Engineer: The target is a HEPN domain-containing protein from Bacteroides fragilis, possibly just one domain of it, and the binder is a nanobody.

Target sequence: MDKLKDKSDLNISAAEFMLEKNMYCSVCHPAYYSCLQLMKYYIKNKLDIDYEKQATDTSSTYHGDSHRYIITIIRQKLKESINKEVARVFDSQIKDLKNWRITSDYSHEDVNRDQCIDAIRIAKEIRKTITNNIKKQ

Starting nanobody: EVQLVESGGGLVQTGDSLRLSCAASGSTDNIDFMAWFRQAPGKQRELVARVQDDGRIYYADFAKVRFTISRDTAKQTVYLQMSSLRPEDTAVYYCAVAYRDKLYWGQGTQVTVSS

A model of the two together, with the target as the first chain:
Amino acid sequence: MDKLKDKSDLNISAAEFMLEKNMYCSVCHPAYYSCLQLMKYYIKNKLDIDYEKQATDTSSTYHGDSHRYIITIIRQKLKESINKEVARVFDSQIKDLKNWRITSDYSHEDVNRDQCIDAIRIAKEIRKTITNNIKKQ
Amino acid sequence: EVQLVESGGGLVQTGDSLRLSCAASGSTDNIDFMAWFRQAPGKQRELVARVQDDGRIYYADFAKVRFTISRDTAKQTVYLQMSSLRPEDTAVYYCAVAYRDKLYWGQGTQVTVSS
Repeated sequence: MDKLKDKSDLNISAAEFMLEKNMYCSVCHPAYYSCLQLMKYYIKNKLDIDYEKQATDTSSTYHGDSHRYIITIIRQKLKESINKEVARVFDSQIKDLKNWRITSDYSHEDVNRDQCIDAIRIAKEIRKTITNNIKKQ
Repeated sequence: EVQLVESGGGLVQTGDSLRLSCAASGSTDNIDFMAWFRQAPGKQRELVARVQDDGRIYYADFAKVRFTISRDTAKQTVYLQMSSLRPEDTAVYYCAVAYRDKLYWGQGTQVTVSS
């Protein structure tokens, strides 16, 4: 059973729940991973690279950097299938969200409510970009 | 693995300037950002500033006016220029590098600002 899509959906809901409970340091992590998991699922189900192949490619070509592998595959597909501007916007958005996640894991004071609202908005925009634009072929 | 070596800390007086530096070595391809954090006694470690791989810079509110972060990509070195130092800037300052979705830390350098 492929549950990665369900985990992705749960994570965006968890981010919203943490915001509602004023747990700001706990928002960016699920917001980011909701995007990463959705991308990984789409790489399998739209680009026909199963999870074992993804792991092998990550180990051999990306030296174990699975996040960079996943993001790069999606960015390249957006560039090829849509245009450079959509790919550039995606790259900027996922980079910001990733860096917010890394920072929030180590410092509570750098994540306020407005940043959490932005993190969720950007995560939802990324998720929509993926679902609308990553197709077979 | 990333190894970080900070330098430049010390004891200074209110109003002084100080420049911290941090050299990264080891596995340094595709660094996501380099940053400075600080930890005052009894407080949590907090971000001071970061410089991203695309050149964008973020400062904490307390640092925006008085501190400047910069990066020498050829040397894989990050700097923090601190001006108009105040006693409340007294802290251990940590260099940090985001690599492979994790944060790597230096040993820290003490900055003490006396009145």

What is the site like?

Analyst: It is mostly helical. On the target, N99, I102, T103 and Y106 form an uncharged patch beside the charged K95, D96 and K98, with H63, D65, H67 and R68 nearby. Numbering is sequential along each chain, not an antibody scheme. All structures and binding effects here are computed, not measured in a laboratory.

Engineer: Is complex formation favoured or disfavoured by D54->L in the binder's CDR2?

Analyst: Disfavoured, by prediction, so the parent sequence, our best so far, stays. D54 only grazes target K95, yet the leucine variant has no reliable placement. Losing a negative charge near that lysine may matter, but so faint a contact explains little.

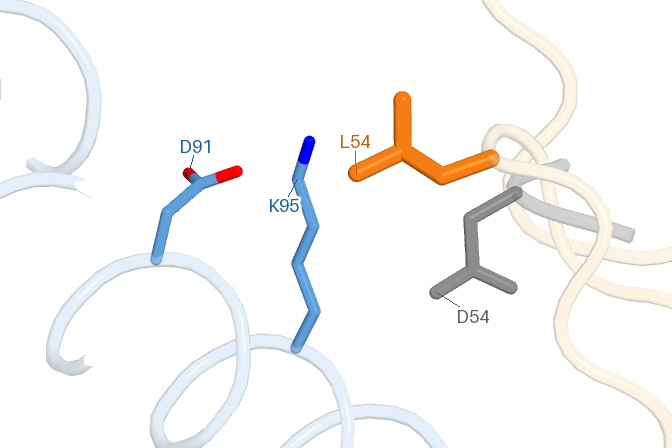
D54->L beside target D91 and K95, with the old side chain gray, the new one orange and target residues blue. Dashes in these pictures mark polar contacts in a single prediction; the text goes by what most predictions agree on, which may be fewer bonds.

Engineer: What's the binding outcome of D32->N/R50->A, in CDR1 and CDR2?

Analyst: A large predicted reduction. Binder D32 makes a salt bridge with target K98, and R50 hydrogen-bonds to target T103. Asparagine lacks the charge and alanine the hydrogen-bonding group. The variant has no dependable binding arrangement, and either replacement could be responsible.

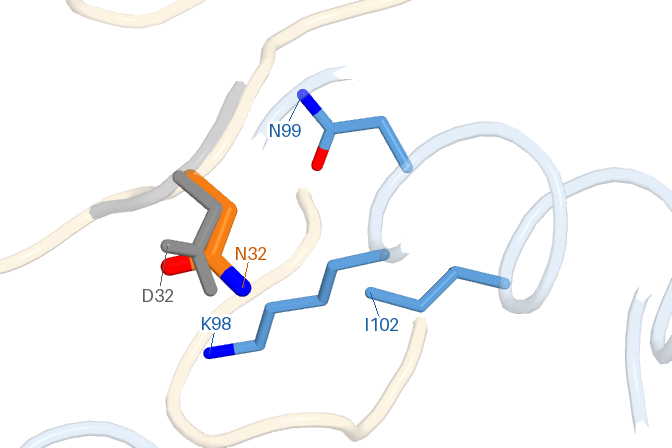
D32->N with target K98, N99 and I102.

Engineer: Suppose F33->L were present in CDR1. Would this become a poorer binder?

Analyst: Yes, a much poorer one in the model. The F33 ring rests against target N99 and I102, whereas with leucine the complex is uncertain. Both are hydrophobic, so this spot probably needs the broad, flat surface of the ring.

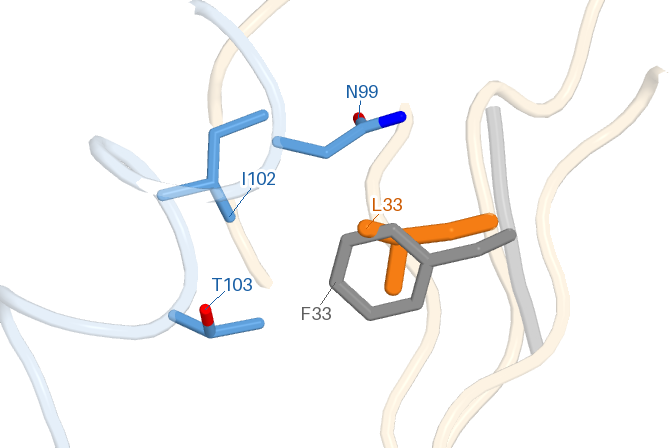
F33->L with target N99, I102 and T103.

Engineer: Does N30->Y/R100->Q, in CDR1 and CDR3, compromise binding relative to the parent sequence?

Analyst: No, it's a predicted improvement, and both carry forward. Y30 lies against target R68 as N30 does, offering the arginine a wider, aromatic surface. Q100 keeps R100's hydrogen bond to the target H63 backbone and still touches D65, but gives up packing with H63 and the salt bridge to D65. That bridge appears dispensable, though neither replacement can be credited separately.

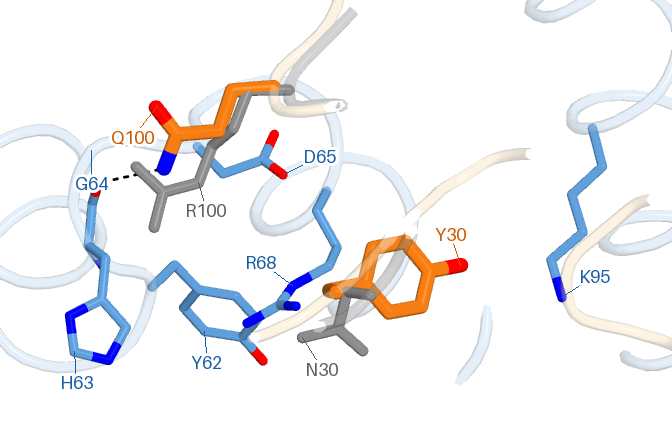
N30->Y/R100->Q with target Y62, H63, G64, D65, R68 and K95.

Engineer: Comment on whether R50->D favours or disfavours binding.

Analyst: It is predicted to disfavour binding and is dropped. In this parent sequence, R50 only brushes target N99, W100 and T103. D50 hydrogen-bonds to N99, binder Q52 switches its hydrogen bond from N99 to target D96, and F33 reaches target T103. These gains don't explain the decline; perhaps a carboxylate is costly to shield from water here.

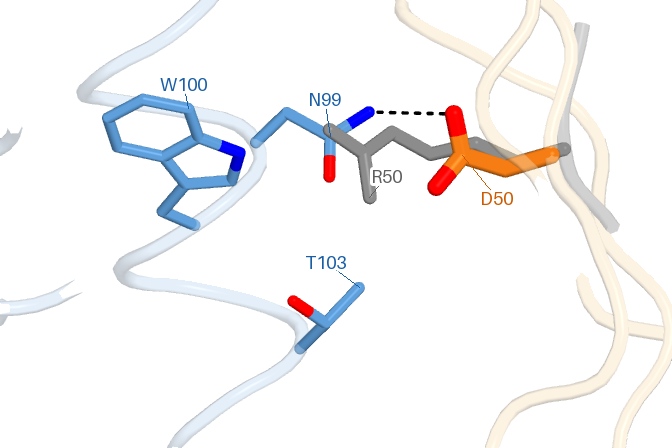
R50->D with target N99, W100 and T103.

Engineer: Is complex formation favoured or disfavoured by D54->L in the current parent sequence?

Analyst: Neither; predicted formation is about the same, and D54 stays. Its faint contact with target K95 gives way to a leucine with no lasting partner. Binder Q52 gains a hydrogen bond to target D96, while R56 loses one to target S92. The contrast with the first round suggests that this replacement depends on the surrounding sequence.

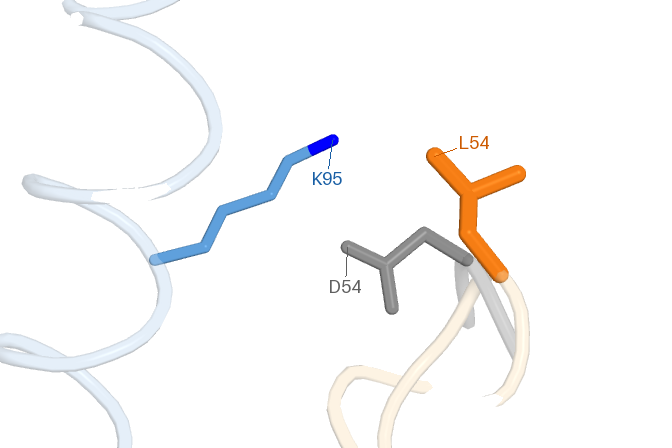
D54->L with target K95.

Engineer: What's the binding outcome of Y30->N/R50->I?

Analyst: A steep predicted reduction, with no trustworthy placement. This takes the tyrosine away from target R68 and puts a branched hydrocarbon, unable to hydrogen-bond, near target N99 and T103. The two effects can't be separated.

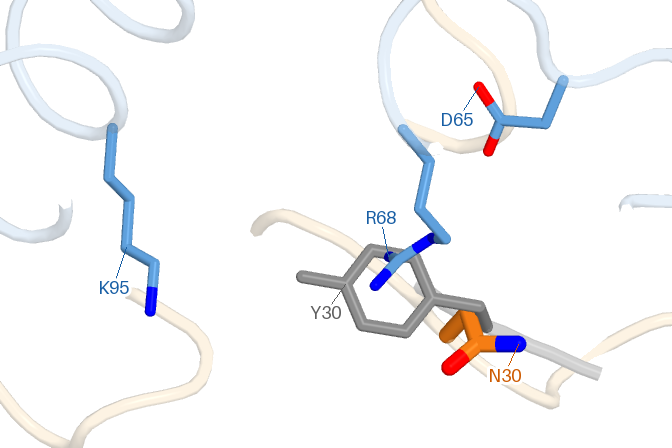
Y30->N with target D65, R68 and K95.

Engineer: Suppose R56->Y were present in CDR2. Would binding be poorer?

Analyst: Yes, far poorer by prediction. R56 hydrogen-bonds to target S92 and forms a salt bridge with target D96, while tyrosine makes no persistent contact. A new contact between framework Q44 and target E109 doesn't compensate. The arginine's reach and positive charge seem important.

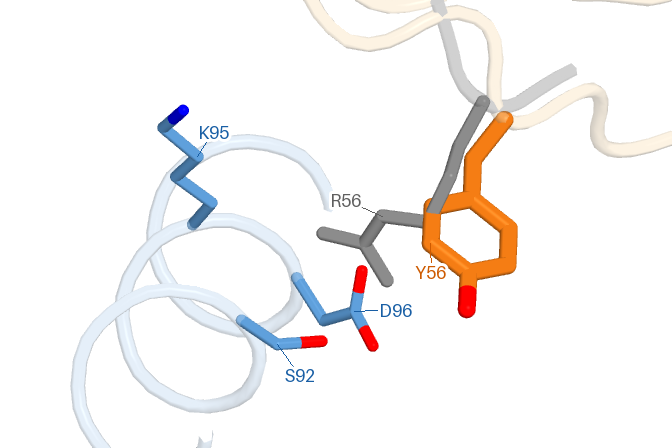
R56->Y with target S92, K95 and D96.

Engineer: Does R56->M/Q100->A compromise binding?

Analyst: Yes, severely in the model, which finds no convincing complex. Methionine is long but cannot pair charges with target D96, and alanine lacks the amide for bonding to the target H63 backbone. Losing R56 may be enough, given the previous round, but alanine's share is unknown.

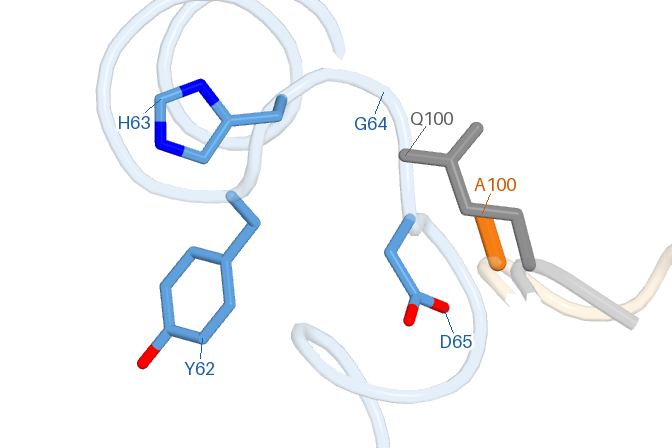
Q100->A with target Y62, H63, G64 and D65.

Engineer: Comment on whether Q52->E/L103->V, in CDR2 and CDR3, favours or disfavours binding.

Analyst: It strongly disfavours predicted binding, leaving the placement uncertain. Q52 hydrogen-bonds to target N99, and binder L103 nestles against target I102 and Y106. Glutamate might be repelled by target D96, and valine might be too short for the hydrophobic patch. Either or both could apply.

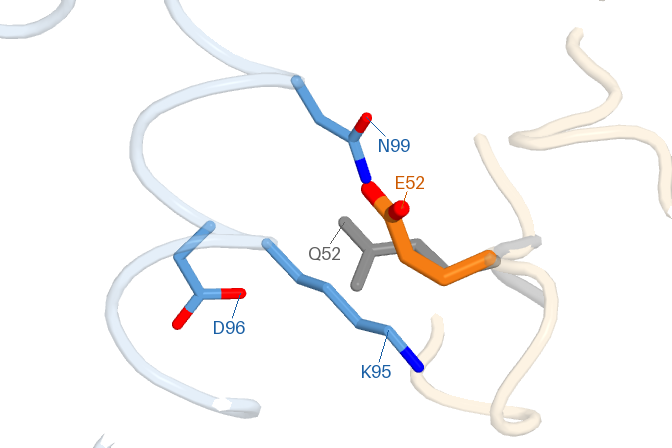
Q52->E with target K95, D96 and N99, the variant overlaid on the earlier design's pose.

Engineer: Is complex formation favoured or disfavoured by R56->I/D101->P?

Analyst: Heavily disfavoured in the prediction, with no reliable arrangement. Binder D101, in CDR3, hydrogen-bonds to target H67 and forms salt bridges with target K98 and R101, despite sitting near the like-charged D65. Proline removes that charge and constrains the backbone. Isoleucine also forfeits R56's pairing with target D96, so proline's own cost is unclear.

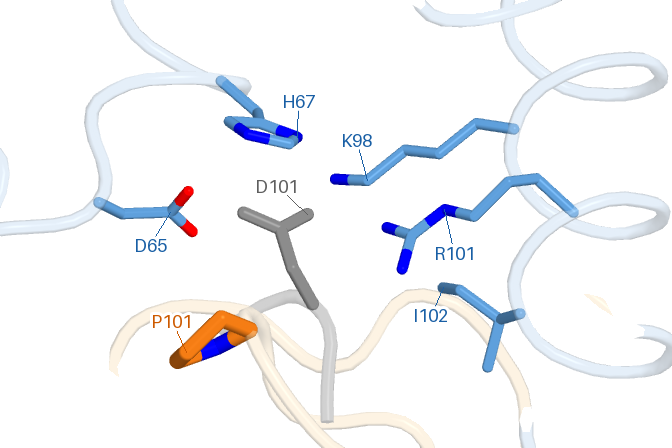
D101->P with target D65, H67, K98, R101 and I102, the variant overlaid on the earlier design's pose.

Engineer: What's the binding outcome of Y58->L in CDR2?

Analyst: No meaningful predicted shift, so Y58 stays. The tyrosine just skims target Q115, and leucine has no regular contact. This ring seems to contribute little directly.

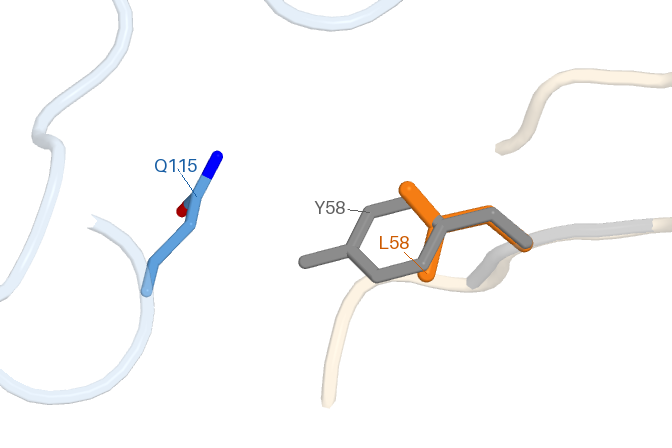
Y58->L with target Q115.

Engineer: Suppose A98->L were present in CDR3. Would this be a poorer binder?

Analyst: Yes, it's expected to be much poorer. Binder A98 sits against target I102, and the leucine variant cannot be placed with confidence. A hydrophobic neighbour doesn't guarantee spare room, and the larger side chain probably crowds it.

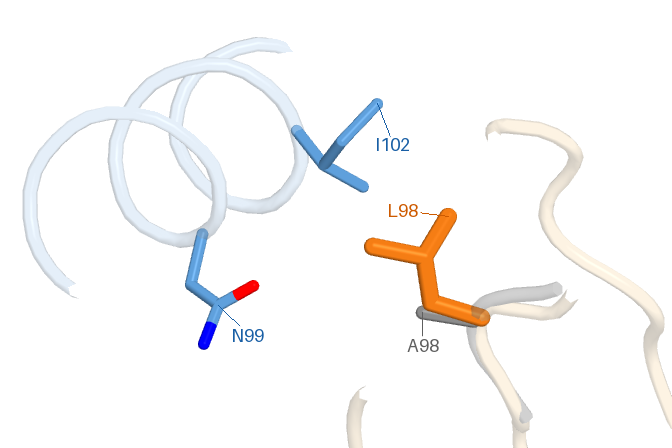
A98->L with target N99 and I102.

Engineer: Does R50->T compromise binding?

Analyst: No, the model shows an improvement, and T50 joins the parent sequence. In place of arginine's glancing contacts, threonine both hydrogen-bonds to target N99 and fits against it. Binder D32 and F33 gain packing with target K98 and T103 respectively, Q52 moves its hydrogen bond from N99 to D96, and A98 loses contact with I102. Aspartate makes several of the same changes yet fares worse, suggesting that this position prefers a small polar group without a charge.

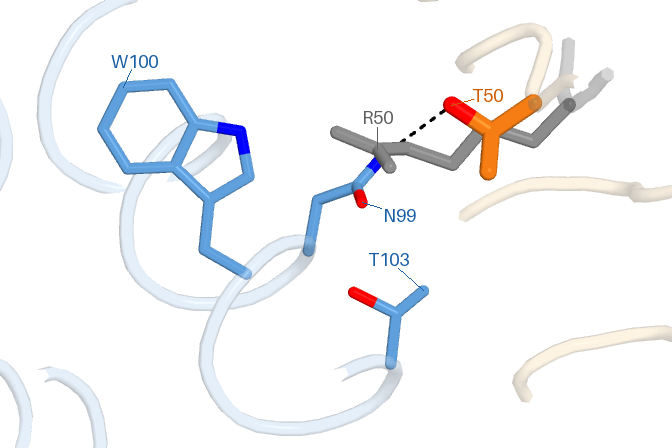
R50->T with target N99, W100 and T103.

Engineer: Comment on whether Y58->H favours or disfavours binding.

Analyst: It favours binding in the prediction and is kept. Histidine has no stable target contact, where tyrosine grazes Q115. Elsewhere, binder D29 gains a salt bridge with target R68, while L47 and T50 lose packing with target T103 and N99 respectively. The benefit may be indirect, since the local contacts don't account for it.

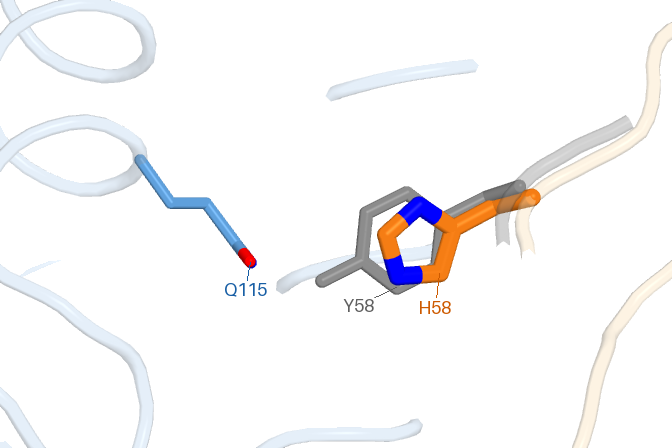
Y58->H with target Q115.

Engineer: Is complex formation favoured or disfavoured by Q52->N/D54->L?

Analyst: Favoured, by prediction, and both carry forward. The shorter N52 gives up the hydrogen bond to target D96 and packing with N99, only brushing K95 and D96. L54 now lies along target D91, S92 and K95, where aspartate merely skims K95. Framework Q44 and L47 gain contact with target H108 and T103 respectively. However, binder R56 loses a hydrogen bond to the S92 backbone, and D32 nears the like-charged target D65. Leucine alone brings no gain in earlier parent sequences, so its fit may depend on N52, T50 or H58.

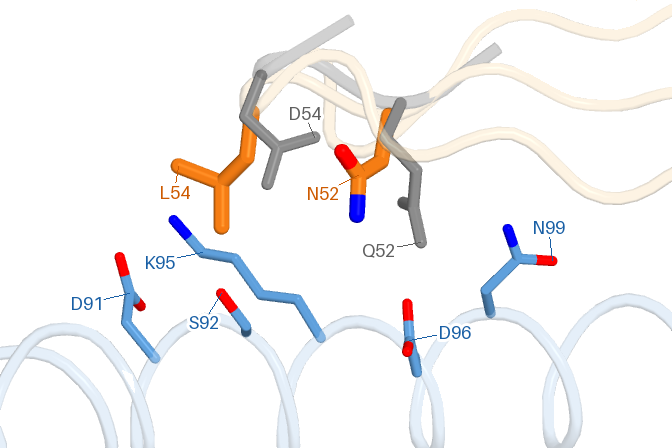
Q52->N/D54->L with target D91, S92, K95, D96 and N99.

Engineer: What's the binding outcome of L103->Y?

Analyst: A large predicted reduction, so leucine stays. Tyrosine still touches target I102 and Y106 and adds T103, and binder R56 gains a hydrogen bond to target S92. But L103's backbone hydrogen bond to Y106 disappears. The bulkier ring may displace the loop, outweighing the added contacts.

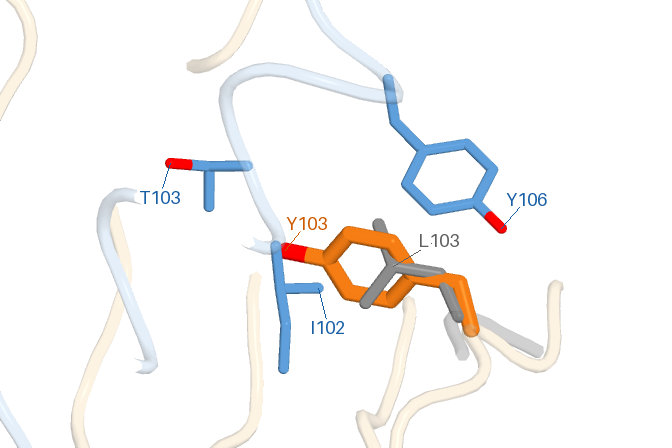
L103->Y with target I102, T103 and Y106.

Engineer: Which design comes out best overall?

Analyst: The one carrying N30->Y/R50->T/Q52->N/D54->L/Y58->H/R100->Q. Its predicted binding is far better than the start's, and its interface is modelled with confidence.

Final nanobody: EVQLVESGGGLVQTGDSLRLSCAASGSTDYIDFMAWFRQAPGKQRELVATVNDLGRIHYADFAKVRFTISRDTAKQTVYLQMSSLRPEDTAVYYCAVAYQDKLYWGQGTQVTVSS

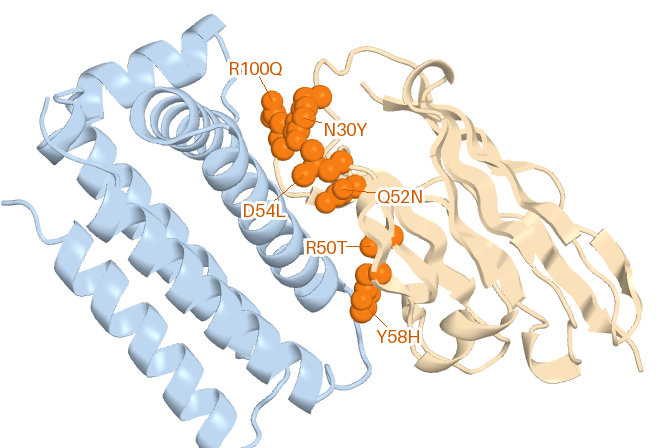
The whole final complex, with the target pale blue, the binder pale orange and side chains that differ from the start as orange spheres.

Engineer: So what does this target want from a binder?

Analyst: The predictions favour a closely fitted hydrophobic centre: the binder's F33 ring over target N99, I102 and T103, and binder L103 against target I102 and Y106, with framework F37 and W105 also meeting Y106. Beside it, they favour a small, neutral hydrogen-bonding side chain, T50, at target N99.

Around that centre they favour complementary charges. Binder R56 with target D96 has the clearest support. The modelled interface also pairs binder D32 and D101 with target K98, D53 with K95, and D29 with R68, though no round isolates these. Binder Y30 with Q100, and N52 with L54, are supported as pairs, and H58 helps for unclear reasons.

The predictions argue against shrinking the ring at binder position 33, adding bulk at 98 or 103, placing an acid at 50, or removing the positive charge at 56.